The target is a polynucleotide kinase (PNKP) phosphatase domain-containing protein.

Target sequence: MPRIFLVDIDGTVCENVRNEEGIEAMRKAKPFPESIEAVNRLYDEGHFICFFTARTDEHRDVTDEWLTKHHVKYHQLILNKPRKIGKYTEYHFIDDTPARATTYKGKFTKFVKKFKEIEDFD

Starting binder sequence: GIGRIILRVRAAGELEELRHTFTPKERRRTYEFAERVARRRLGRPVSEEELERAAEEVVRRTVERIGREIAEEDWPDPRTKVEIEVEIKPEDEN

Modelled complex:
């Protein structure tokens, strides 16, 4: 059954680049080949790949160019993942419409270093 | 159709908003995925209305997973109440 995967960019498919380091650092970010291969395999197996990243709108073009340059397959690139909002906040869903989505949870830094775990999730 | 999402996260008196307008490429890829999934589920060709519903379902599921991802972030206090409002809006393409 097809699943929806939310995948981070920084520290997941490439080395971690903070937003403050800027567009040129993102352009030169070193890829994690094993992570990219894993994402592309999920895509080829028929899953939906949505990149979800704290990079902002000004980083859209460099991020899209980078993903294209490194042959990363995906359906959506959603930017502006919210930063933390205050402290001591309790979670509550407002829209709980039934839908099934599967996510990969975990930082790809560990993902890349523990390649076997990536192949076994799901 | 699927045009954009608006996700509003309110917690501890703060508001953060995520807005995303799908590009033509993202829309095409989303519809292609939705058509394939819907055709397999139905066992027959997919009507235009069924395709629109399937694409909207993909987006809805994605936004719901985004909401859970935000809620599951390492907030300083796991008891933090997070109110999430979601709008999925078609982009008028007529």
């Amino acid at each position: 059954m097809p699943r929806i995967f939310l995948v981070d960019i920084d520290g997941t498919v490439c080395e971690n680049v903070r937003n403050e380091e800027g567009i040129e650092a993102m352009r030169k970010a070193k890829p994690f080949p094993e992570s990219i291969e894993a994402v592309n395999r999920l895509y080829d197996e028929g899953h939906f790949i949505c990149f979800f990243t704290a990079r902002t709108d000004e980083h859209r073009d460099v991020t899209d160019e980078w993903l294209t340059k490194h042959h990363v397959k995906y359906h959506q690139l959603i930017l502006n993942k919210p930063r933390k909002i205050g402290k001591y906040t309790e979670y509550h869903f407002i829209d709980d419409t039934p839908a099934r989505a599967t996510t990969y949870k975990g930082k790809f830094t560990k993902f890349v270093k523990k390649f076997k775990e990536i192949e076994d999730f799901d | 159709g699927i045009g954009r999402i608006i996700l509003r996260v309110r917690a501890a008196g703060e508001l953060e908003e995520l807005r995303h307008t799908f590009t033509p490429k993202e829309r095409r890829r989303t519809y292609e995925f939705a058509e394939r999934v819907a055709r397999r589920r139905l066992g027959r060709p997919v009507s235009e209305e069924e395709l629109e519903r399937a694409a909207e379902e993909v987006v809805r599921r994605t936004v719901e997973r985004i909401g859970r991802e935000i809620a599951e972030e390492d907030w300083p206090d796991p008891r933090t109440k997070v109110e999430i409002e979601v709008e999925i809006k078609p982009e008028d393409e007529n």

All structures and effects on binding described here come from computation, not experiment.

## Mutant 1

Binder Phe33, in helix 1, packs against target Pro2, His47 and Phe48, while Ala71, in helix 2, makes no steady contact. What do Phe33Leu and Ala71Val do?

Result: They are predicted to impair binding severely. No reliable pose emerges. Leucine is hydrophobic but may not replace the flat ring against this largely aromatic patch.

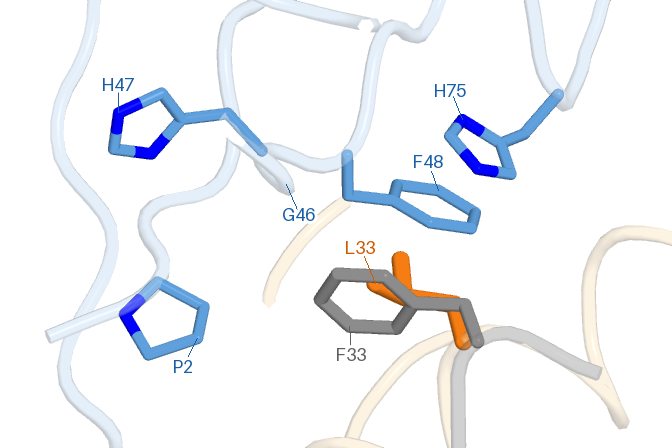
Phe33Leu overlaid on the earlier pose, with the old side chain gray, the new one orange, and target residues including Pro2, His47 and Phe48 blue. Each close-up shows one of several predicted models, with close polar atoms joined by dashes; the text follows the consensus of the predictions, so the two can differ.

## Mutant 2

What if Phe33Val, at the same patch, comes with Glu72Trp, at a helix 2 position with no steady target contact?

Result: A much weaker binder is expected. The complex cannot be modelled with confidence. Valine probably reaches too little of the patch, though the tryptophan could contribute.

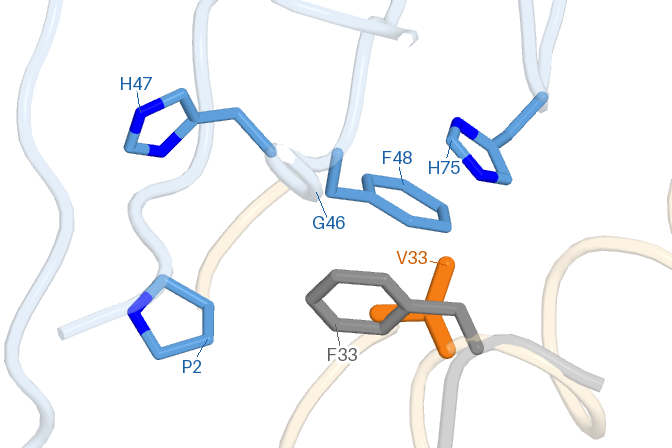
Phe33Val overlaid on the earlier pose, near target Pro2, His47 and Phe48.

## Mutant 3

In binder helix 1, Glu26 packs on target Gln76 and hydrogen-bonds to the Leu77 backbone. The binder's loop residue Pro76 has no steady contact. How do Glu26Lys and Pro76Tyr fare?

Result: The predicted effect is strongly negative. No dependable pose is found. Lysine cannot accept a hydrogen bond and may be repelled by target Arg60, while losing proline could loosen the loop.

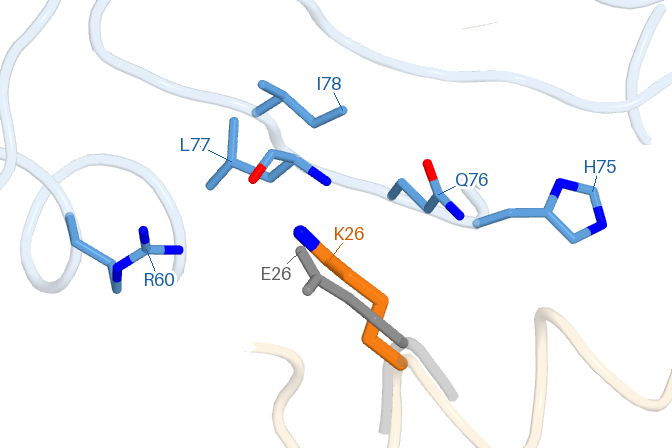
Glu26Lys overlaid on the earlier pose, near target Arg60, Gln76 and Leu77.

## Mutant 4

Binder helix 2 grazes target Gln76 through Val59 and target Lys81 through Glu73. What follows from Val59Glu and Glu73Gln?

Result: Predicted binding is essentially unchanged. In a shifted pose, Glu59 hydrogen-bonds to target Gln76, and Gln73 brushes target Pro82, Ile85 and Thr89. Binder Leu18 loses target Ile78, so gains and losses may cancel.

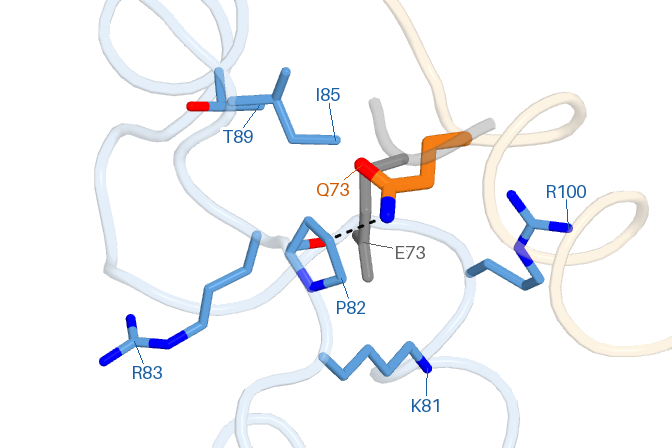
Glu73Gln near target Lys81, Pro82, Ile85 and Thr89.

## Mutant 5

Binder Phe33 rests on target Pro2, His47 and Phe48, and the binder's loop residue Asp77 skims target Tyr88. What about Phe33Asn with Asp77Phe?

Result: This mutant is expected to bind far more weakly. Its placement is uncertain. A small polar amide probably substitutes poorly for the ring.

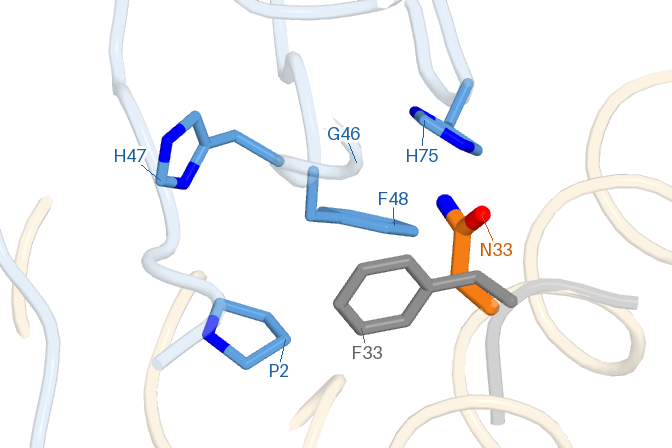
Phe33Asn overlaid on the earlier pose, near target Pro2, His47 and Phe48.

## Mutant 6

Thr30, in binder helix 1, packs on target Phe48 and hydrogen-bonds to target Gln76, while binder Asp77 lies just within reach of target Tyr88. How do Thr30Ile and Asp77Val compare with the incumbent?

Result: They are predicted to impair binding. The pose shifts, with Ile30 against target Phe48 and Gln76, and Val77 against target Tyr88. Isoleucine lacks the hydroxyl and may be too bulky, although either edit could be responsible.

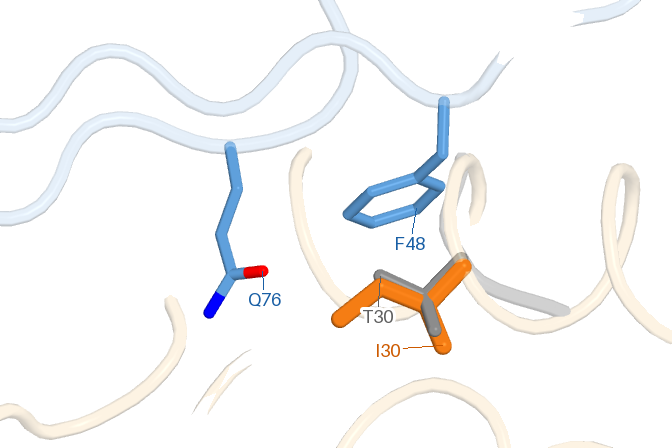
Thr30Ile by target Phe48 and Gln76, with the old binder overlaid on the new pose.

## Mutant 7

In binder helix 2, Val59 grazes target Gln76, and Arg65 packs on target Leu6 and Ala101 and hydrogen-bonds to Thr103. What comes of Val59Gln and Arg65Ala?

Result: A stronger binder is expected, and it becomes the incumbent. Ala65 keeps only target Leu6, and Gln59 has no steady contact. As the pose shifts, binder Phe33 gains target Phe121 and binder Arg61 forms a salt bridge with target Glu119. Removing a long, charged side chain may let the helix settle better, but the edits are not separated.

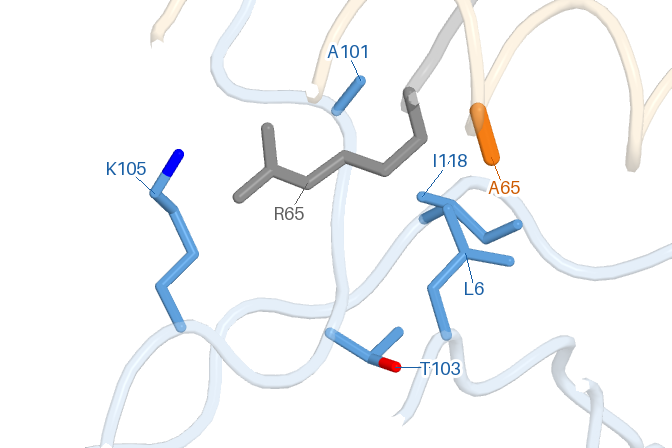
Arg65Ala near target Leu6, Ala101 and Thr103.

## Mutant 8

Val9, in binder strand 1, now just reaches target Pro82, and Glu83, in strand 3, has no steady contact. What do Val9Thr and Glu83Asp do?

Result: The predicted effect is neutral. Thr9 still brushes target Pro82, and Asp83 grazes target His92. These conservative edits probably lie too far out to matter.

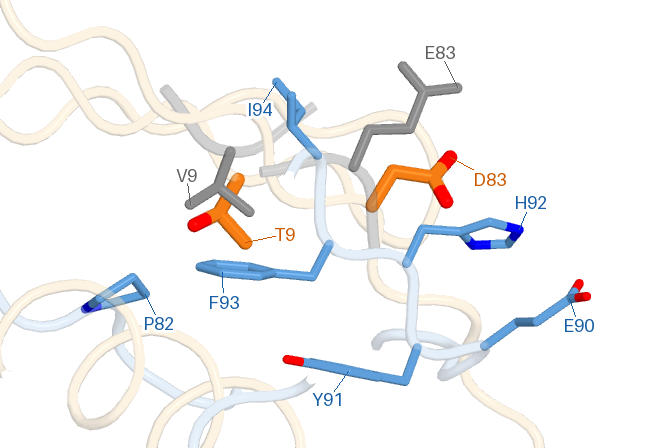
Glu83Asp and Val9Thr, with target Pro82 and His92.

## Mutant 9

Neither Lys81 nor Val82, in a binder loop, steadily touches the target. What happens with Lys81Pro and Val82Ile?

Result: Binding is predicted to stay about the same. The pose shifts, but both residues remain off the interface, which likely explains the tolerance.

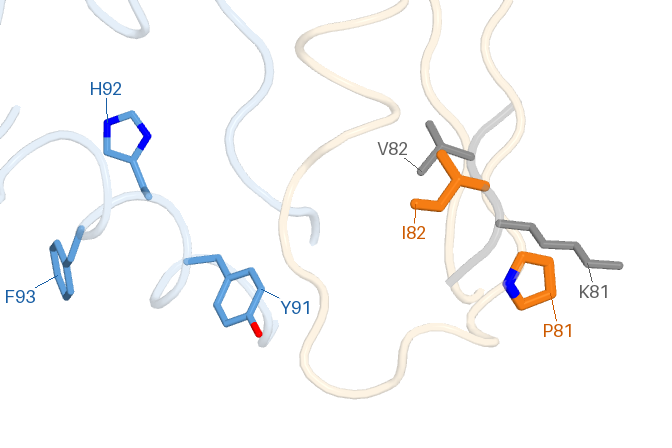
Lys81Pro and Val82Ile, with target Tyr91, His92 and Phe93.

## Mutant 10

Binder Thr30 contacts target Phe48 and Gln76, and binder Phe33 now packs on target Pro2, His47, Phe48, His75 and Phe121. How do Thr30Gln and Phe33Gln fare?

Result: The predicted effect is severely negative. No trustworthy pose remains. Flexible polar side chains probably suit the surface around target Phe48 poorly.

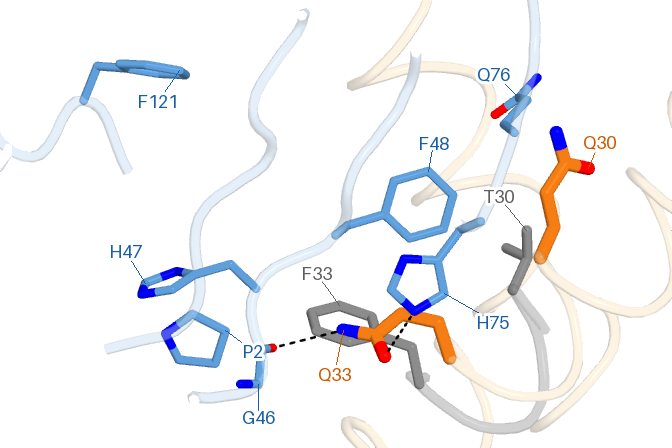
Phe33Gln and Thr30Gln near target Pro2, His47, Phe48, Gln76 and Phe121.

## Mutant 11

Binder Phe33 occupies that same patch, and Ile66, in helix 2, packs on target Leu6 and Phe52. What do Phe33Tyr and Ile66Trp bring?

Result: A far weaker binder is expected. In a shifted pose, Tyr33 loses target Pro2 and Phe121, while Trp66 adds target Cys50 and Ile78. Salt bridges to target Glu119 and Lys84 disappear. The hydroxyl, the bulky indole or both may disturb a close fit.

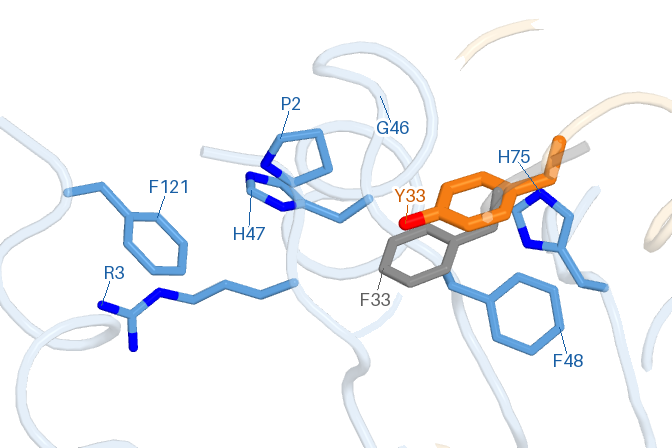
Phe33Tyr near target Pro2, His47, Phe48, His75 and Phe121.

## Mutant 12

The binder's loop residues Thr80 and Val82 have no steady target contact. What is the effect of Thr80Glu and Val82Ile?

Result: Little change in binding is predicted. Despite a shift in pose, neither new residue engages the target, again suggesting a permissive loop.

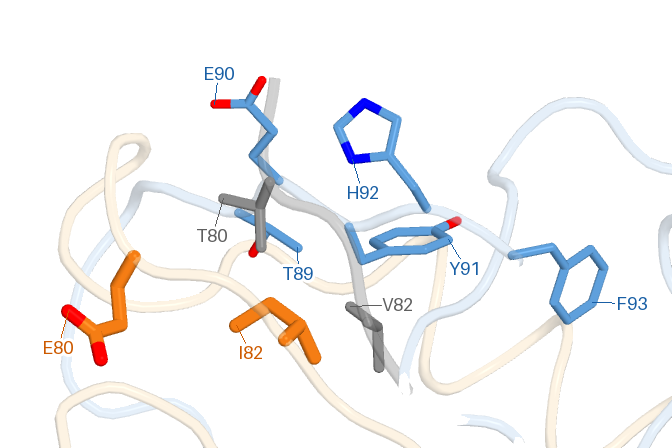
Val82Ile and Thr80Glu, with target Thr89, Glu90 and Tyr91.

## Mutant 13

Glu16, in binder strand 2, packs on target Pro82, and Glu57, in helix 2, on target Phe121. What follows from Glu16Ala and Glu57Arg?

Result: The pair is predicted to improve binding and is carried forward. Ala16 only brushes target Pro82, and Arg57 retains target Phe121. In the shifted pose, binder Phe22 gains target Ile78, binder Thr62 gains target Ile4, and binder Gln59 hydrogen-bonds to target Gln76. The benefit may come from this reseating.

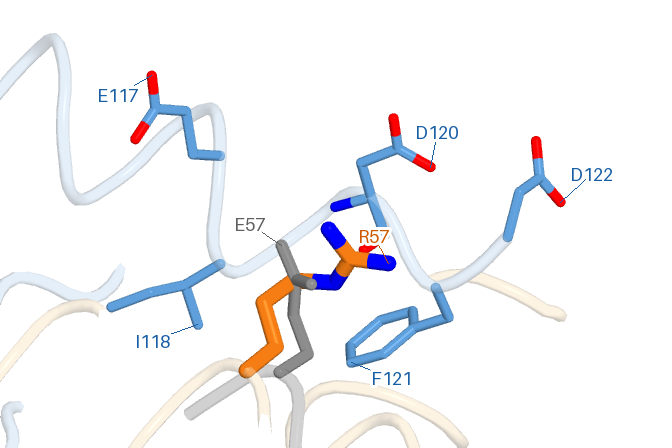
Glu57Arg near target Asp120, Phe121 and Asp122, with the old binder overlaid on the new pose.

## Mutant 14

Leu15, in binder strand 2, has no steady contact. Asp74, in helix 2, packs on target Lys84 and hydrogen-bonds to it through the binder backbone. How do Leu15Glu and Asp74Tyr fare?

Result: The predicted effect is negligible. Glu15 makes a backbone hydrogen bond with target Ile85. Tyr74 keeps target Lys84, packs on Arg83 and Tyr91, and hydrogen-bonds to the target backbone at Pro82 and Arg83. Why these additions yield nothing is unclear.

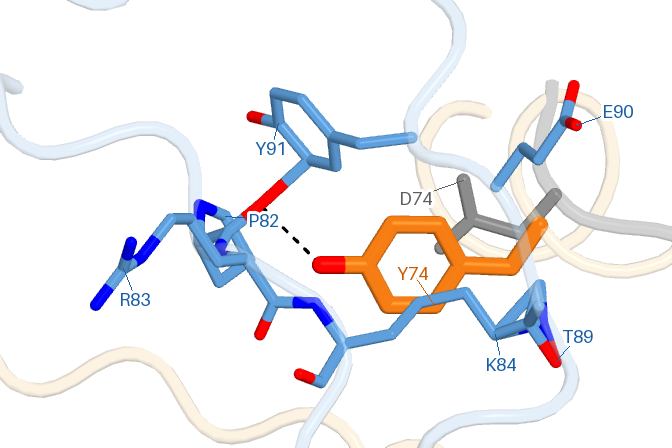
Asp74Tyr near target Pro82, Arg83, Lys84 and Tyr91.

## Mutant 15

In binder helix 2, Arg61 now packs on target Ile118, and Glu72 has no steady contact. What do Arg61Glu and Glu72Arg do?

Result: The mutant is expected to be a weaker binder. Glu61 packs on target Ile4, and Arg72 stays unengaged. The pose shifts, undoing the binder's Phe22 contact with target Ile78 and its Gln59 bond to target Gln76. A negative charge at position 61 may clash with the target's acidic tail.

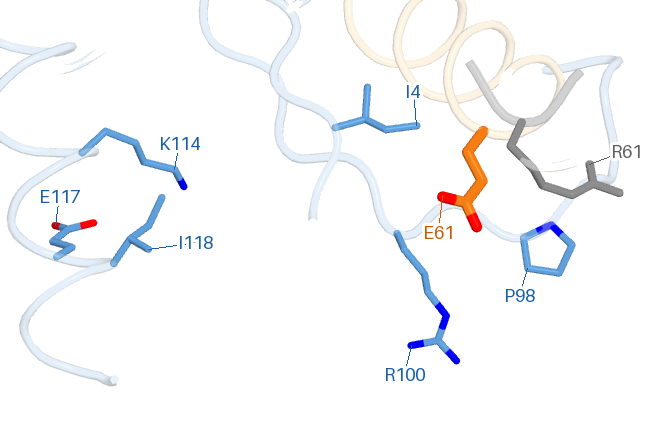
Arg61Glu near target Ile4, Glu117 and Ile118.

## Mutant 16

Phe22, in a binder loop, packs on target Gln76 and Ile78, while binder Glu72 is unengaged. What comes of Phe22Gln and Glu72Trp?

Result: Predicted binding holds steady. Gln22 hydrogen-bonds to target Gln76, perhaps compensating as binder Thr30 loses its own bond there. Trp72 merely grazes target His92, and its tolerance here points to Phe33Val as the likelier problem in mutant 2.

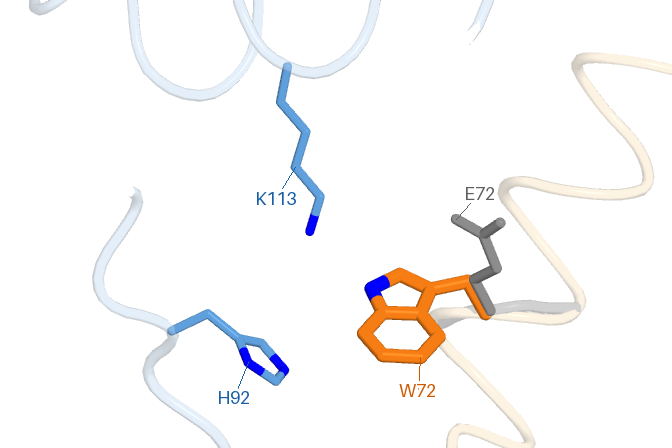
Glu72Trp near target His92 and Lys113, with the old binder overlaid on the new pose.

## Mutant 17

Binder Ile66 now packs on target Leu6, Phe52 and Ile78, and binder Asp74 contacts target Lys84. How do Ile66Met and Asp74Met compare with the incumbent?

Result: The predicted effect is positive, making this the new incumbent. Met66 keeps the same partners, Met74 packs on target Pro82 and Lys84, and binder Val58 regains target Phe121. Flexible methionine may mold to these surfaces better than rigid rings do, though neither edit is tested alone.

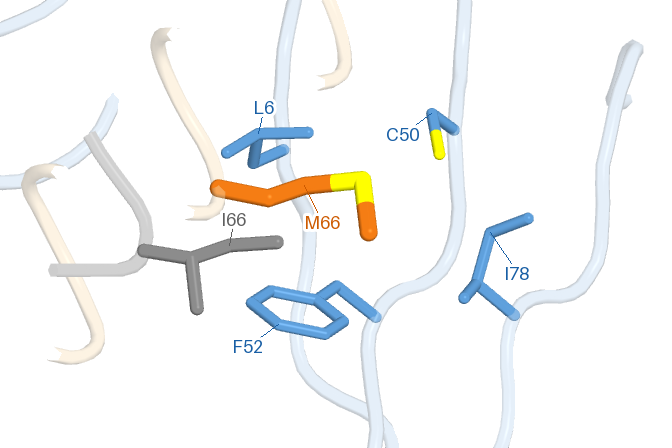
Ile66Met near target Leu6, Cys50, Phe52 and Ile78.

## Mutant 18

Binder Arg57 now only skims target Phe121, and binder Lys81 has no steady contact. What happens with Arg57Glu and Lys81Pro?

Result: No real change in binding is expected. Glu57 packs on target Phe121, and Pro81 stays clear of the target. Charge at position 57 seems to matter little, hinting that Glu16Ala contributed more in mutant 13.

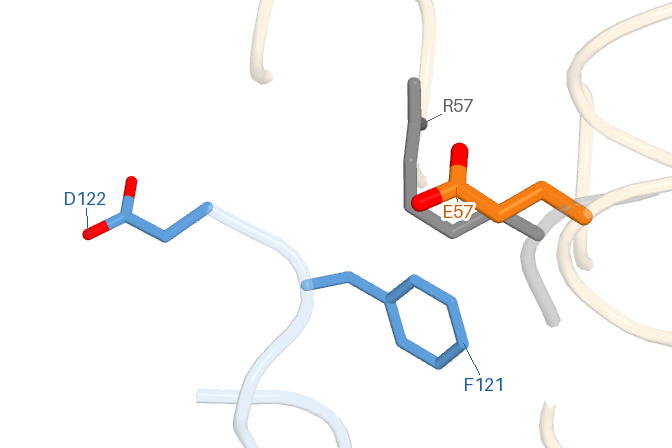
Arg57Glu near target Phe121 and Asp122.

## Mutant 19

Binder Ala16 packs on target Pro82, and binder Phe22 on target Gln76 and Ile78. What do Ala16Trp and Phe22Arg do?

Result: They are predicted to impair binding. Trp16 still meets target Pro82, but Arg22 hardly reaches target Gln76. Binder Leu18, Thr30 and Phe33 lose target Pro82, the Gln76 hydrogen bond and Phe121, respectively. Tryptophan may crowd its site, or arginine may replace the ring less well than glutamine does.

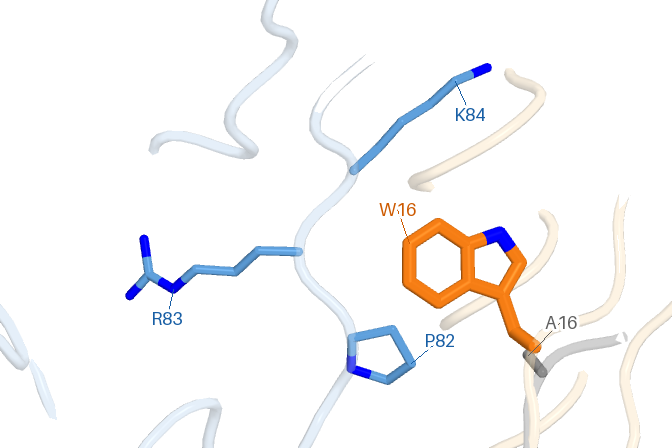
Ala16Trp near target Pro82, Arg83 and Lys84.

## What the target favors

The best design is mutant 17, predicted to bind far better than the start, with a confidently modelled interface. It carries Glu16Ala, Glu57Arg, Val59Gln, Arg65Ala, Ile66Met and Asp74Met.

Final binder sequence: GIGRIILRVRAAGELAELRHTFTPKERRRTYEFAERVARRRLGRPVSEEELERAAERVQRRTVEAMGREIAEEMWPDPRTKVEIEVEIKPEDEN

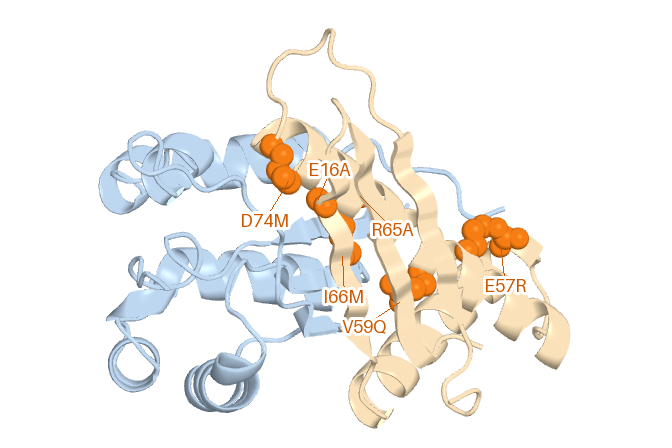
The final complex, with the target pale blue, the binder pale orange and side chains that differ from the start as orange spheres.

The predictions favor a hydrophobic center. Binder Phe33 sits against target Pro2, His47, Phe48 and Phe121, and every mutant replacing it is predicted to be far weaker, although each carries a second edit. Binder Leu18, Thr62, Ala65, Met66 and Ile70 together cover target Ile4, Leu6, Cys50, Phe52, Ile78 and Pro82. Small residues appear to suit binder positions 16 and 65, and flexible nonpolar ones positions 66 and 74.

Around this center, the modelled interface uses polar partners. Binder Glu26 bonds to the target Leu77 backbone, and binder Thr30 and Gln59 to target Gln76. Binder Glu14, Glu69 and Glu73 form salt bridges with the target's basic loop of Lys81, Arg83 and Lys84.

Since the edits come in pairs, the cautions are inferences. The predictions argue against replacing binder Phe33, enlarging Thr30, reversing the charge at 26 or 61, placing arginine at 22, or placing tryptophan at 16 or 66. Edits at binder positions 80 to 83 are predicted to offer little.